# Reading a nanobody interface on a PilZ domain protein

The surface this nanobody covers is a patch of β-strands and their neighboring loops, where aromatic and aliphatic side chains lie among charged ones. It belongs to a PilZ domain-containing protein from Nitrospira, and the sequence used here may be just one domain of that protein. All structures and binding effects below are predictions from modelled interfaces, and none is measured.

Target sequence: MGHASKFVIRTYHRIPVRCALYYMGGEFLGKGTVMNLSRNGFRVLGDHQVVPGMQLVVRLSLPDKDEPVEIQRVVVRWVRGLLFGAKVVTMSPEGEDRIGNFLSSRLRAYCAST

Starting nanobody: ELQLVESGGGLVQAGGSLTVSCAASGDISSILIMGWSRQAPGKERELVAEIYIDGNAIYADTVKGRFTISRDNAKNTLYLQMNSLKPEDTAMYYCAAIRVRGGRLVLHWGQGTQVTVSG

The two are predicted to dock like this:
């Protein structure tokens, strides 16, 4: 099963990752780990409680540069304890390119190692 | 209203050290991130360093190991200690403060302080 397909990653396909991020809403700062990531959303294990419908700004650490990717608006879709899922609402074209390149790179590496 | 005033820029020889400061006043309670950016003539403004309210700092690769960002919360003052300065560090250095309003980052800039590295 690990050798099924070599199709190019689609925007909605989720990739297991372990990237640090900060998430910011109102006057709080949360820190967390991305558990999986796609072009339009991600799952986070965080250290600050959030609620469904909450709007956040996210700064995501990717290994290609020290400068974090800013995601200017995400919406929390579901919460289970400190784990939450969020959808991207607003991100710059530059941020989209950085995340897309990272996901493509991770998919190639993931497939090669399995 | 938030105000940011930089100071401490000047002329320094290559290999030298300099500290720049940024005094924050006014509505400072909502600031989550402070940082330094720089702009050399003919170039885009670039991030140098930032410090989150939890104390974590992030540096551009070009300055890691040479620059240190710190914040004195009692004085509401941000510092950038710059060591081992190179001519390539010559730029206008801008203090920035970042807060979140309505799910967006709101960015405030100071007027900048010039750092010139000769030699």
């Amino acid at each position: 099963m690990g050798h099924a397909s070599k199709f190019v990653i689609r925007t909605y396909h989720r990739i297991p990752v372990r990237c640090a991020l900060y998430y910011m809403g109102g006057e709080f700062l949360g820190k967390g780990t991305v558990m999986n990531l796609s072009r339009n959303g991600f799952r986070v294990l965080g250290d600050h409680q959030v609620v469904p419908g909450m709007q956040l700004v996210v700064r995501l650490s990717l290994p290609d540069k020290d400068e974090p990717v800013e995601i200017q608006r995400v919406v929390v879709r579901w919460v289970r304890g400190l784990l939450f899922g969020a959808k991207v609402v607003t991100m710059s074209p530059e941020g989209e390119d950085r995340i897309g390149n990272f996901l493509s790179s991770r998919l190639r590496a993931y497939c090669a190692s399995t | 209203e938030l105000q940011l005033v930089e100071s401490g820029g000047g002329l320094v020889q290559a290999g030298g050290s300099l500290t720049v400061s940024c005094a924050a006043s006014g509505d400072i309670s909502s600031i989550l991130i402070m940082g330094w950016s720089r702009q050399a003539p003919g170039k885009e403004r670039e991030l140098v360093a930032e410090i989150y309210i939890d104390g974590n700092a992030i540096y551009a690769d070009t300055v890691k190991g040479r620059f240190t960002i710190s914040r004195d919360n009692a004085k509401n003052t941000l510092y950038l200690q710059m060591n081992s300065l190179k001519p390539e560090d010559t730029a206008m250095y801008y203090c920035a403060a970042i807060r979140v309003r309505g799910g967006r980052l709101v960015l405030h800039w100071g007027q900048g302080t010039q750092v010139t590295v000769s030699g």

Numbering runs sequentially along each chain, without an antibody scheme. In the starting model, the nanobody's CDR1 residues L32 and I33 and CDR3 residues V100 and L105 gather around target M24. CDR2 covers target Y22 and L29, while two salt bridges join binder E50 to target R59 and binder K64 to target D66.

Each variant is compared with the parent, meaning the best design up to that point.

## 1. I58F

Replacing I58 in CDR2 with phenylalanine is expected to enhance affinity. The position itself offers little explanation, since both side chains only graze target D66. Elsewhere, binder L32 gains a contact with target F28, and binder Y52 forms a hydrogen bond to target R59. The larger ring may help indirectly by adjusting how the nanobody sits. This variant becomes the parent.

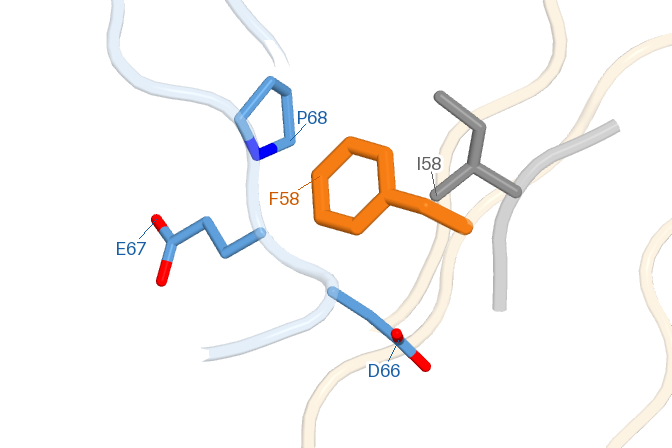
I58F beside target D66, E67 and P68, with the old side chain in gray, the new one in orange and target residues in blue. These views use one predicted model apiece and draw its polar contacts as dashes; the discussion ignores those that don't recur across predictions.

## 2. I53P

With I53P, also in CDR2, predicted binding is much weaker. The parent's isoleucine rests against target L29, whereas the proline variant cannot be placed reliably on the target. Proline restricts the backbone and removes its amide hydrogen, so a distorted loop is a plausible cause. The parent keeps I53.

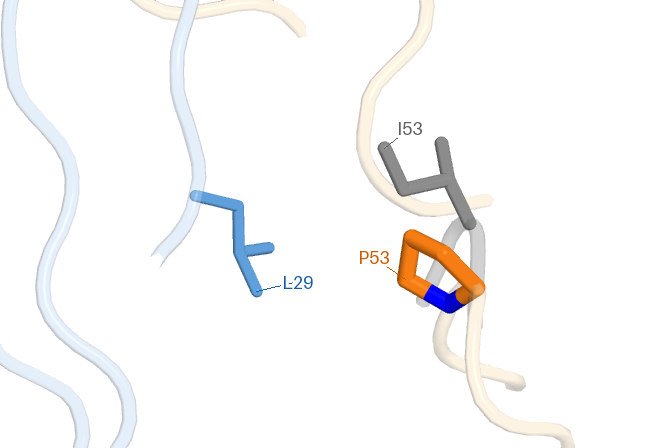
The I53P mutation next to target L29.

## 3. S30K

The CDR1 mutation S30K is expected to reduce affinity. Serine sits against target E27, and a lysine might seem a natural partner for that acid. Yet the variant has no dependable modelled arrangement in which to check for a salt bridge. The long side chain may simply fit poorly where a small one lies close to the target. S30 stays.

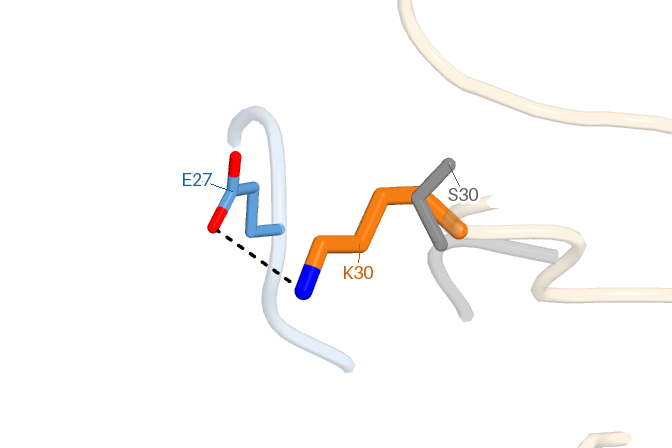
The S30K mutation next to target E27.

## 4. I98Y

A variant carrying I98Y in CDR3 is expected to be a stronger binder. Both residues make only marginal contact with target R59, and binder L105 loses its contact with target E70, so the contacts do not explain the gain. One possibility is that a side chain with a polar group suits this charged neighborhood better than isoleucine does. Y98 is carried forward.

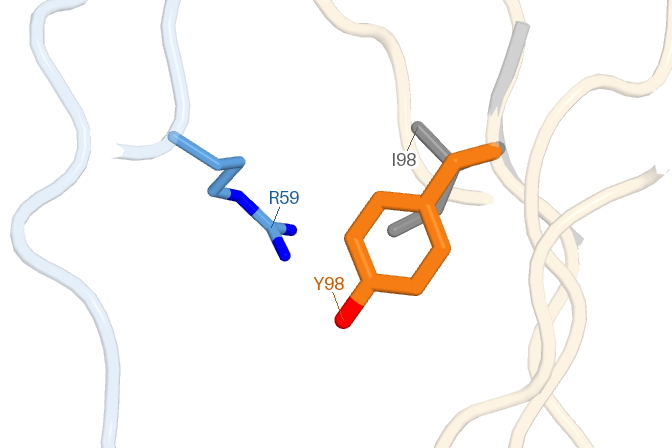
A close view of I98Y and target R59.

## 5. Y98Q

Changing the same position again, with Y98Q, leaves predicted binding about the same. Glutamine makes a hydrogen bond to target R59, which tyrosine only brushes. That bond may do little more than replace bonds to water. The result suggests that an aromatic ring is unnecessary here and fits a preference for some polarity. The parent retains Y98.

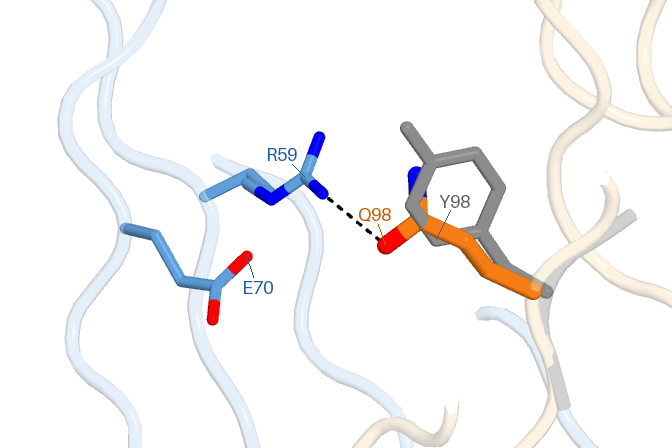
Y98Q shown with target R59 and E70.

## 6. L32I

In CDR1, L32I is expected to have little effect on affinity. Leucine lies against target M24, E27 and F28. Isoleucine keeps M24 but exchanges the others for target L29, and the neighboring binder residue I33 loses its hold on M24. Moving the side chain's branch point appears to trade one workable fit for another. L32 remains.

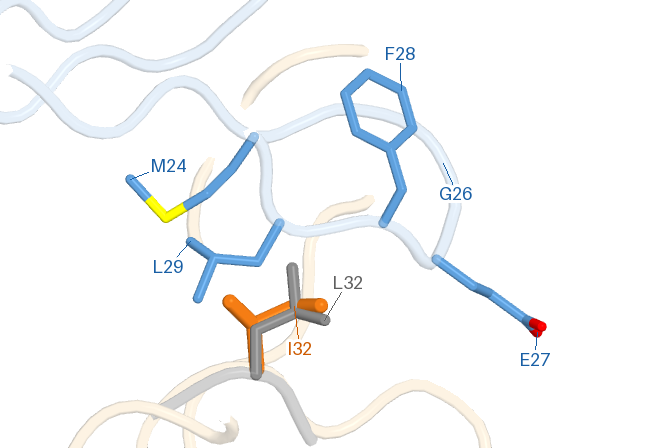
L32I among target M24, G26, E27, F28 and L29.

## 7. I53R

Predicted binding is stronger with I53R in CDR2. Isoleucine's nonpolar contact with target L29 gives way to a hydrogen bond from arginine to the backbone of target E27. Binder F58 also settles against target E67, although the bond between binder Y52 and target R59 disappears.

Arginine is long and flexible, with hydrogen bond donors at its tip, and its ability to reach the target's loop backbone may account for the benefit. R53 joins the parent.

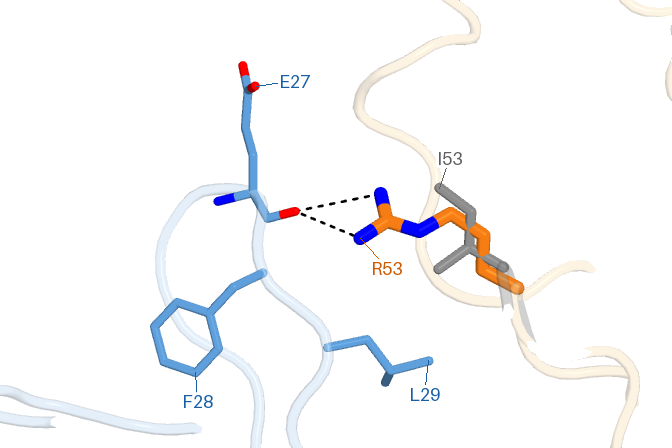
I53R alongside target E27, F28 and L29.

## 8. L105Q

The CDR3 variant L105Q is expected to bind about as well as the parent. Leucine leans on target V57, while glutamine instead forms a hydrogen bond to target E70. Elsewhere, binder Y52 regains its bond to target R59, binder D54 forms a salt bridge with target K31, and binder F58 shifts from target E67 to Y22.

The new polar contacts may be offset by lost hydrophobic contact and the cost of shedding water. The parent keeps L105.

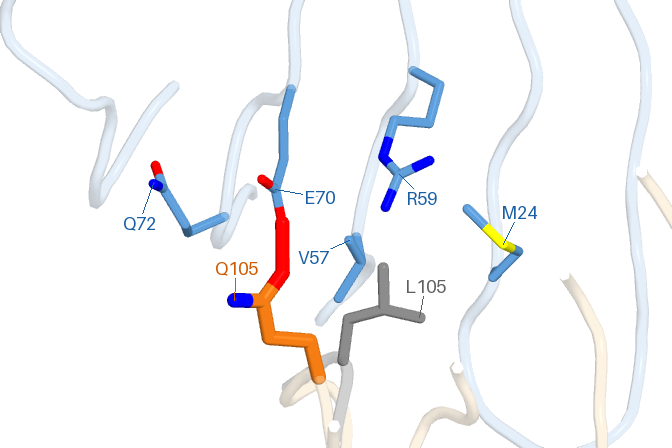
L105Q with target M24, V57, R59, E70 and Q72.

## 9. N56F + L107R

Together, N56F in CDR2 and L107R in CDR3 are expected to enhance affinity. At position 56, a hydrogen bond to target Y22 is replaced by a phenyl ring lying against that tyrosine. Position 107 has no persistent target contact as either leucine or arginine. The hydrogen bond from binder Y52 to target R59 also returns.

Contact between aromatic side chains buries nonpolar surface and is an appealing explanation. However, neither mutation is tested alone, so the credit belongs to the pair. Both pass into the parent.

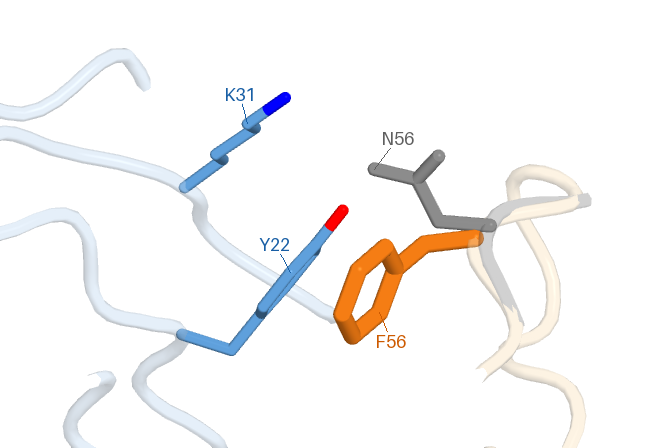
The N56F mutation near target Y22 and K31.

## 10. R104S

R104S in CDR3 leaves predicted affinity essentially unchanged. The parent's arginine sits close to target R73, putting two positive charges side by side. Serine removes that pairing and makes a hydrogen bond to R73. Although this looks favorable, the original repulsion may be mild if water screens it. The mutation is not adopted.

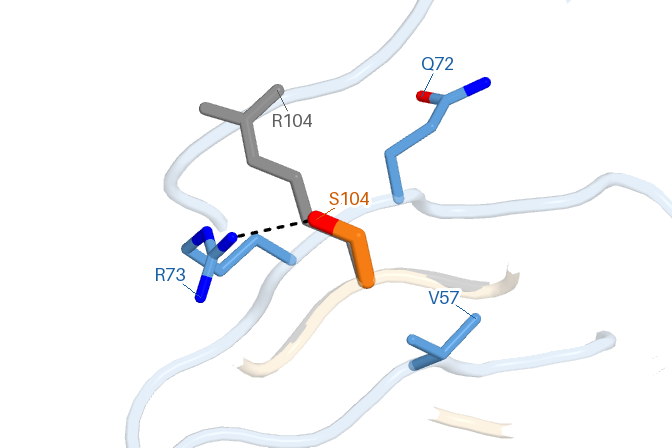
R104S facing target V57, Q72 and R73.

## 11. R104V

With R104V, the nanobody is expected to be neither a stronger nor a weaker binder. Valine also removes the positive charge near target R73, but only skims that residue and target V57. A small nonpolar side chain thus fares like a small polar one, suggesting that this position contributes little. R104 stays in the parent.

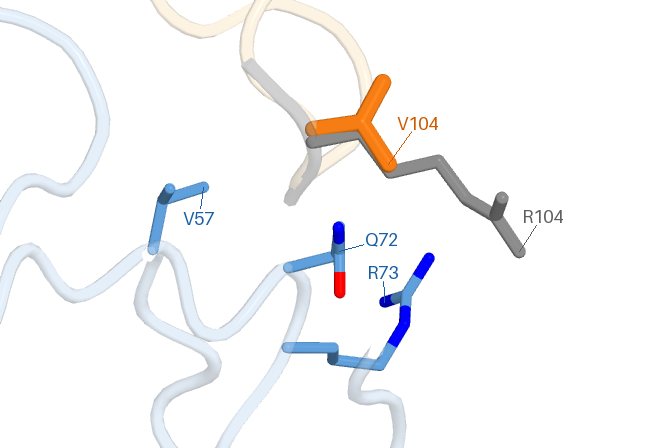
A close view of R104V with target V57, Q72 and R73.

## 12. R53W

Putting tryptophan into CDR2 with R53W is expected to reduce affinity sharply. In the current parent, arginine both bonds to the backbone of target E27 and lies along target L29. The tryptophan variant yields no trustworthy placement, so its contacts are unknown.

Isoleucine and arginine are both accommodated here, while proline and tryptophan fare very poorly. The site may tolerate neither a constrained backbone nor a broad, rigid ring. R53 is retained.

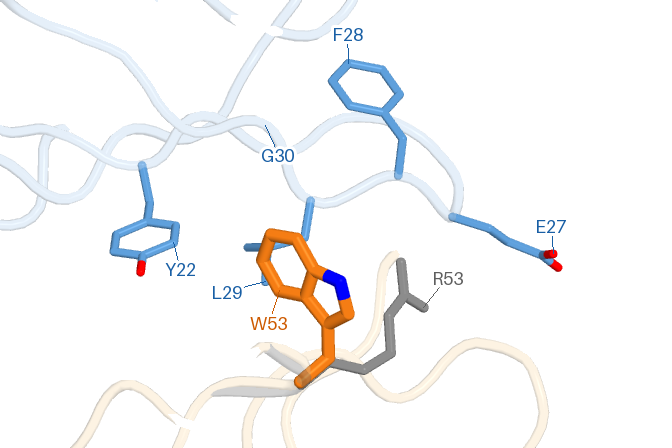
R53W laid onto the parent's pose, with target Y22, E27, F28, L29 and G30.

## 13. G103R + R107Y

The double CDR3 variant G103R + R107Y is expected to be a weaker binder. Glycine 103 makes glancing contact with target V57 and Q72, whereas arginine reaches target Q55 and brings its charge close to target R73. At 107, tyrosine lightly meets target R59 and E70, where arginine has no lasting partner.

Charge repulsion, the loss of glycine's flexibility or the removal of R107 could each contribute, and this variant cannot separate them. Neither mutation is kept.

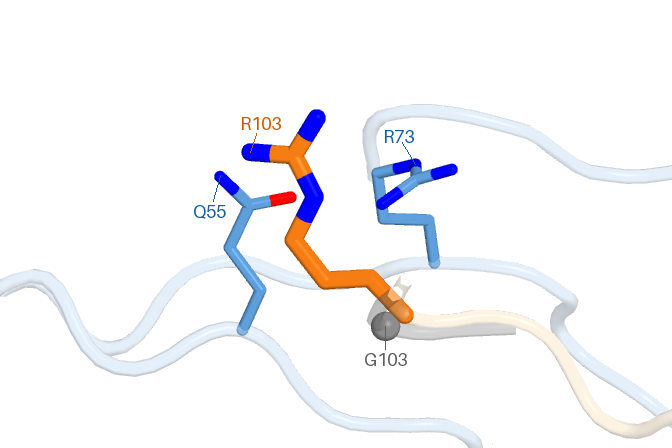
The G103R mutation beside target Q55 and R73.

## 14. V100W

Predicted binding holds roughly steady with V100W in CDR3. Valine contacts target M24, and tryptophan keeps that contact while spreading over target G25, G26 and V57. The model has room for the large ring, but the wider footprint brings no clear advantage, perhaps because the added contacts are shallow. The parent keeps V100.

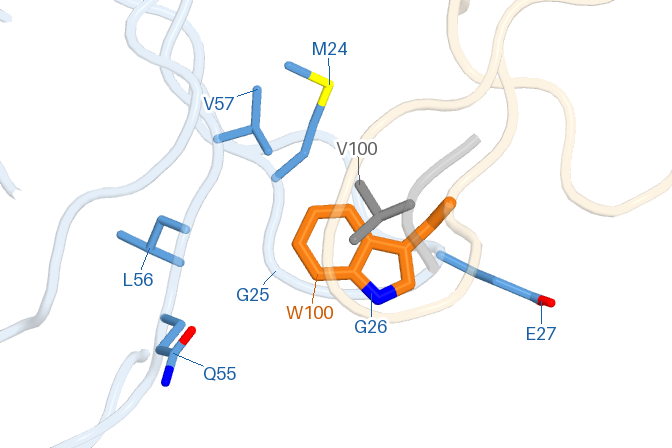
V100W with target M24, G25, G26, E27, Q55, L56 and V57.

## 15. Y52H

The CDR2 mutation Y52H is expected to make a far weaker binder. Tyrosine fits against target Y22, L29 and R59 and also forms a hydrogen bond to R59. Histidine preserves only the Y22 contact. Its smaller, more polar ring probably cannot span the hydrophobic patch and reach the arginine as tyrosine does. Y52 stays.

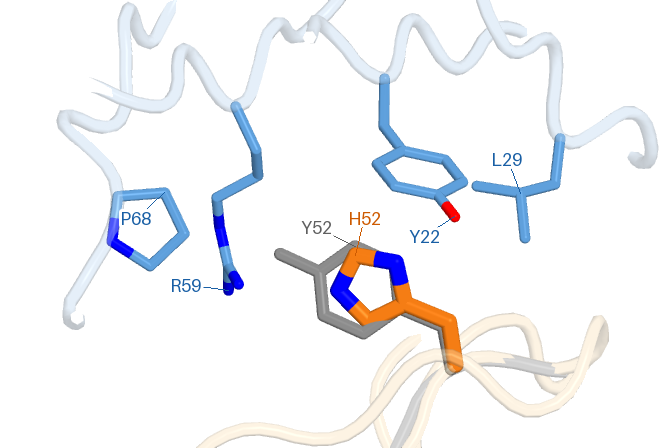
Y52H among target Y22, L29, R59 and P68.

## 16. R104Q

No appreciable change in affinity is expected from R104Q in CDR3. Glutamine removes the like charge beside target R73 and makes only a faint contact with target V57. Arginine, serine, valine and glutamine all perform similarly, which supports reading this position as permissive. The parent is unchanged.

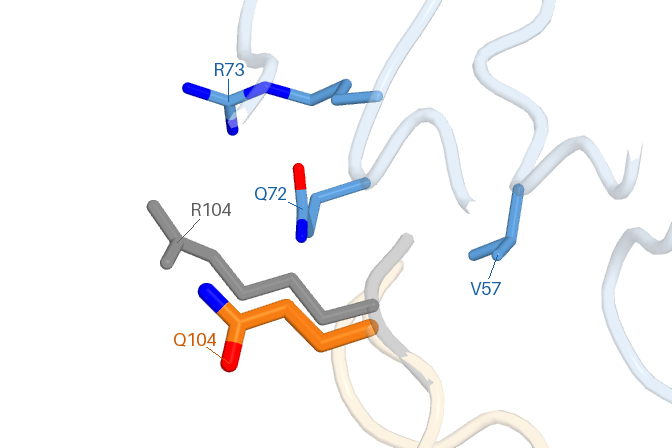
R104Q shown with target V57, Q72 and R73.

## The best design

The top-ranked nanobody carries I53R + N56F + I58F + I98Y + L107R. Its predicted binding is much stronger than that of the starting design, and its interface is modelled with confidence.

Final sequence: ELQLVESGGGLVQAGGSLTVSCAASGDISSILIMGWSRQAPGKERELVAEIYRDGFAFYADTVKGRFTISRDNAKNTLYLQMNSLKPEDTAMYYCAAYRVRGGRLVRHWGQGTQVTVSG

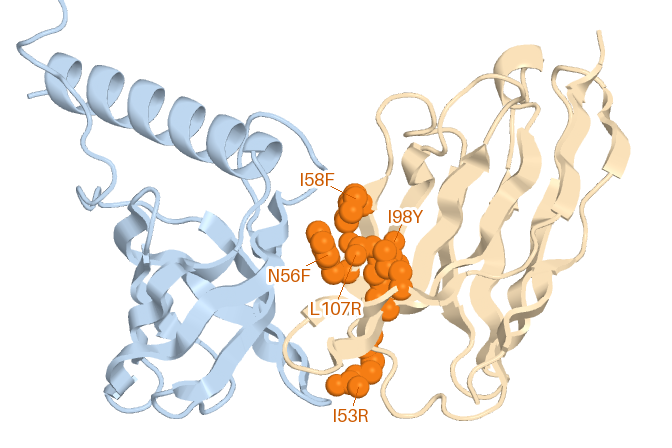
The whole final complex, with the target in pale blue, the binder in pale orange and side chains that differ from the start as orange spheres.

## What this target wants from a binder

The predictions favor an interface built around CDR2. At binder position 52, they favor a tyrosine that spans target Y22, L29 and R59 and bonds to R59. At 53, the best residue tried is arginine, which reaches the backbone of target E27 while lying against L29. Phenylalanine is preferred over isoleucine at 58, where it ends up against the target loop of D66, E67 and P68. A phenylalanine at 56 meets target Y22, though its predicted benefit is seen only together with R107.

Around this core, the best model keeps hydrophobic binder residues L32, I33 and V100 on target M24, and a small serine at 30 against target E27. The salt bridges from binder E50 to target R59 and binder K64 to target D66 persist, but no variant tests them. At binder position 98, tyrosine or glutamine appears to suit better than isoleucine. Positions 32, 100, 104 and 105 accept the substitutions tried without a predicted gain, even when those add contacts or hydrogen bonds.

The predictions argue most strongly against histidine at binder position 52 and proline or tryptophan at 53. They also disfavor lysine at 30 and the combination of arginine at 103 with tyrosine at 107.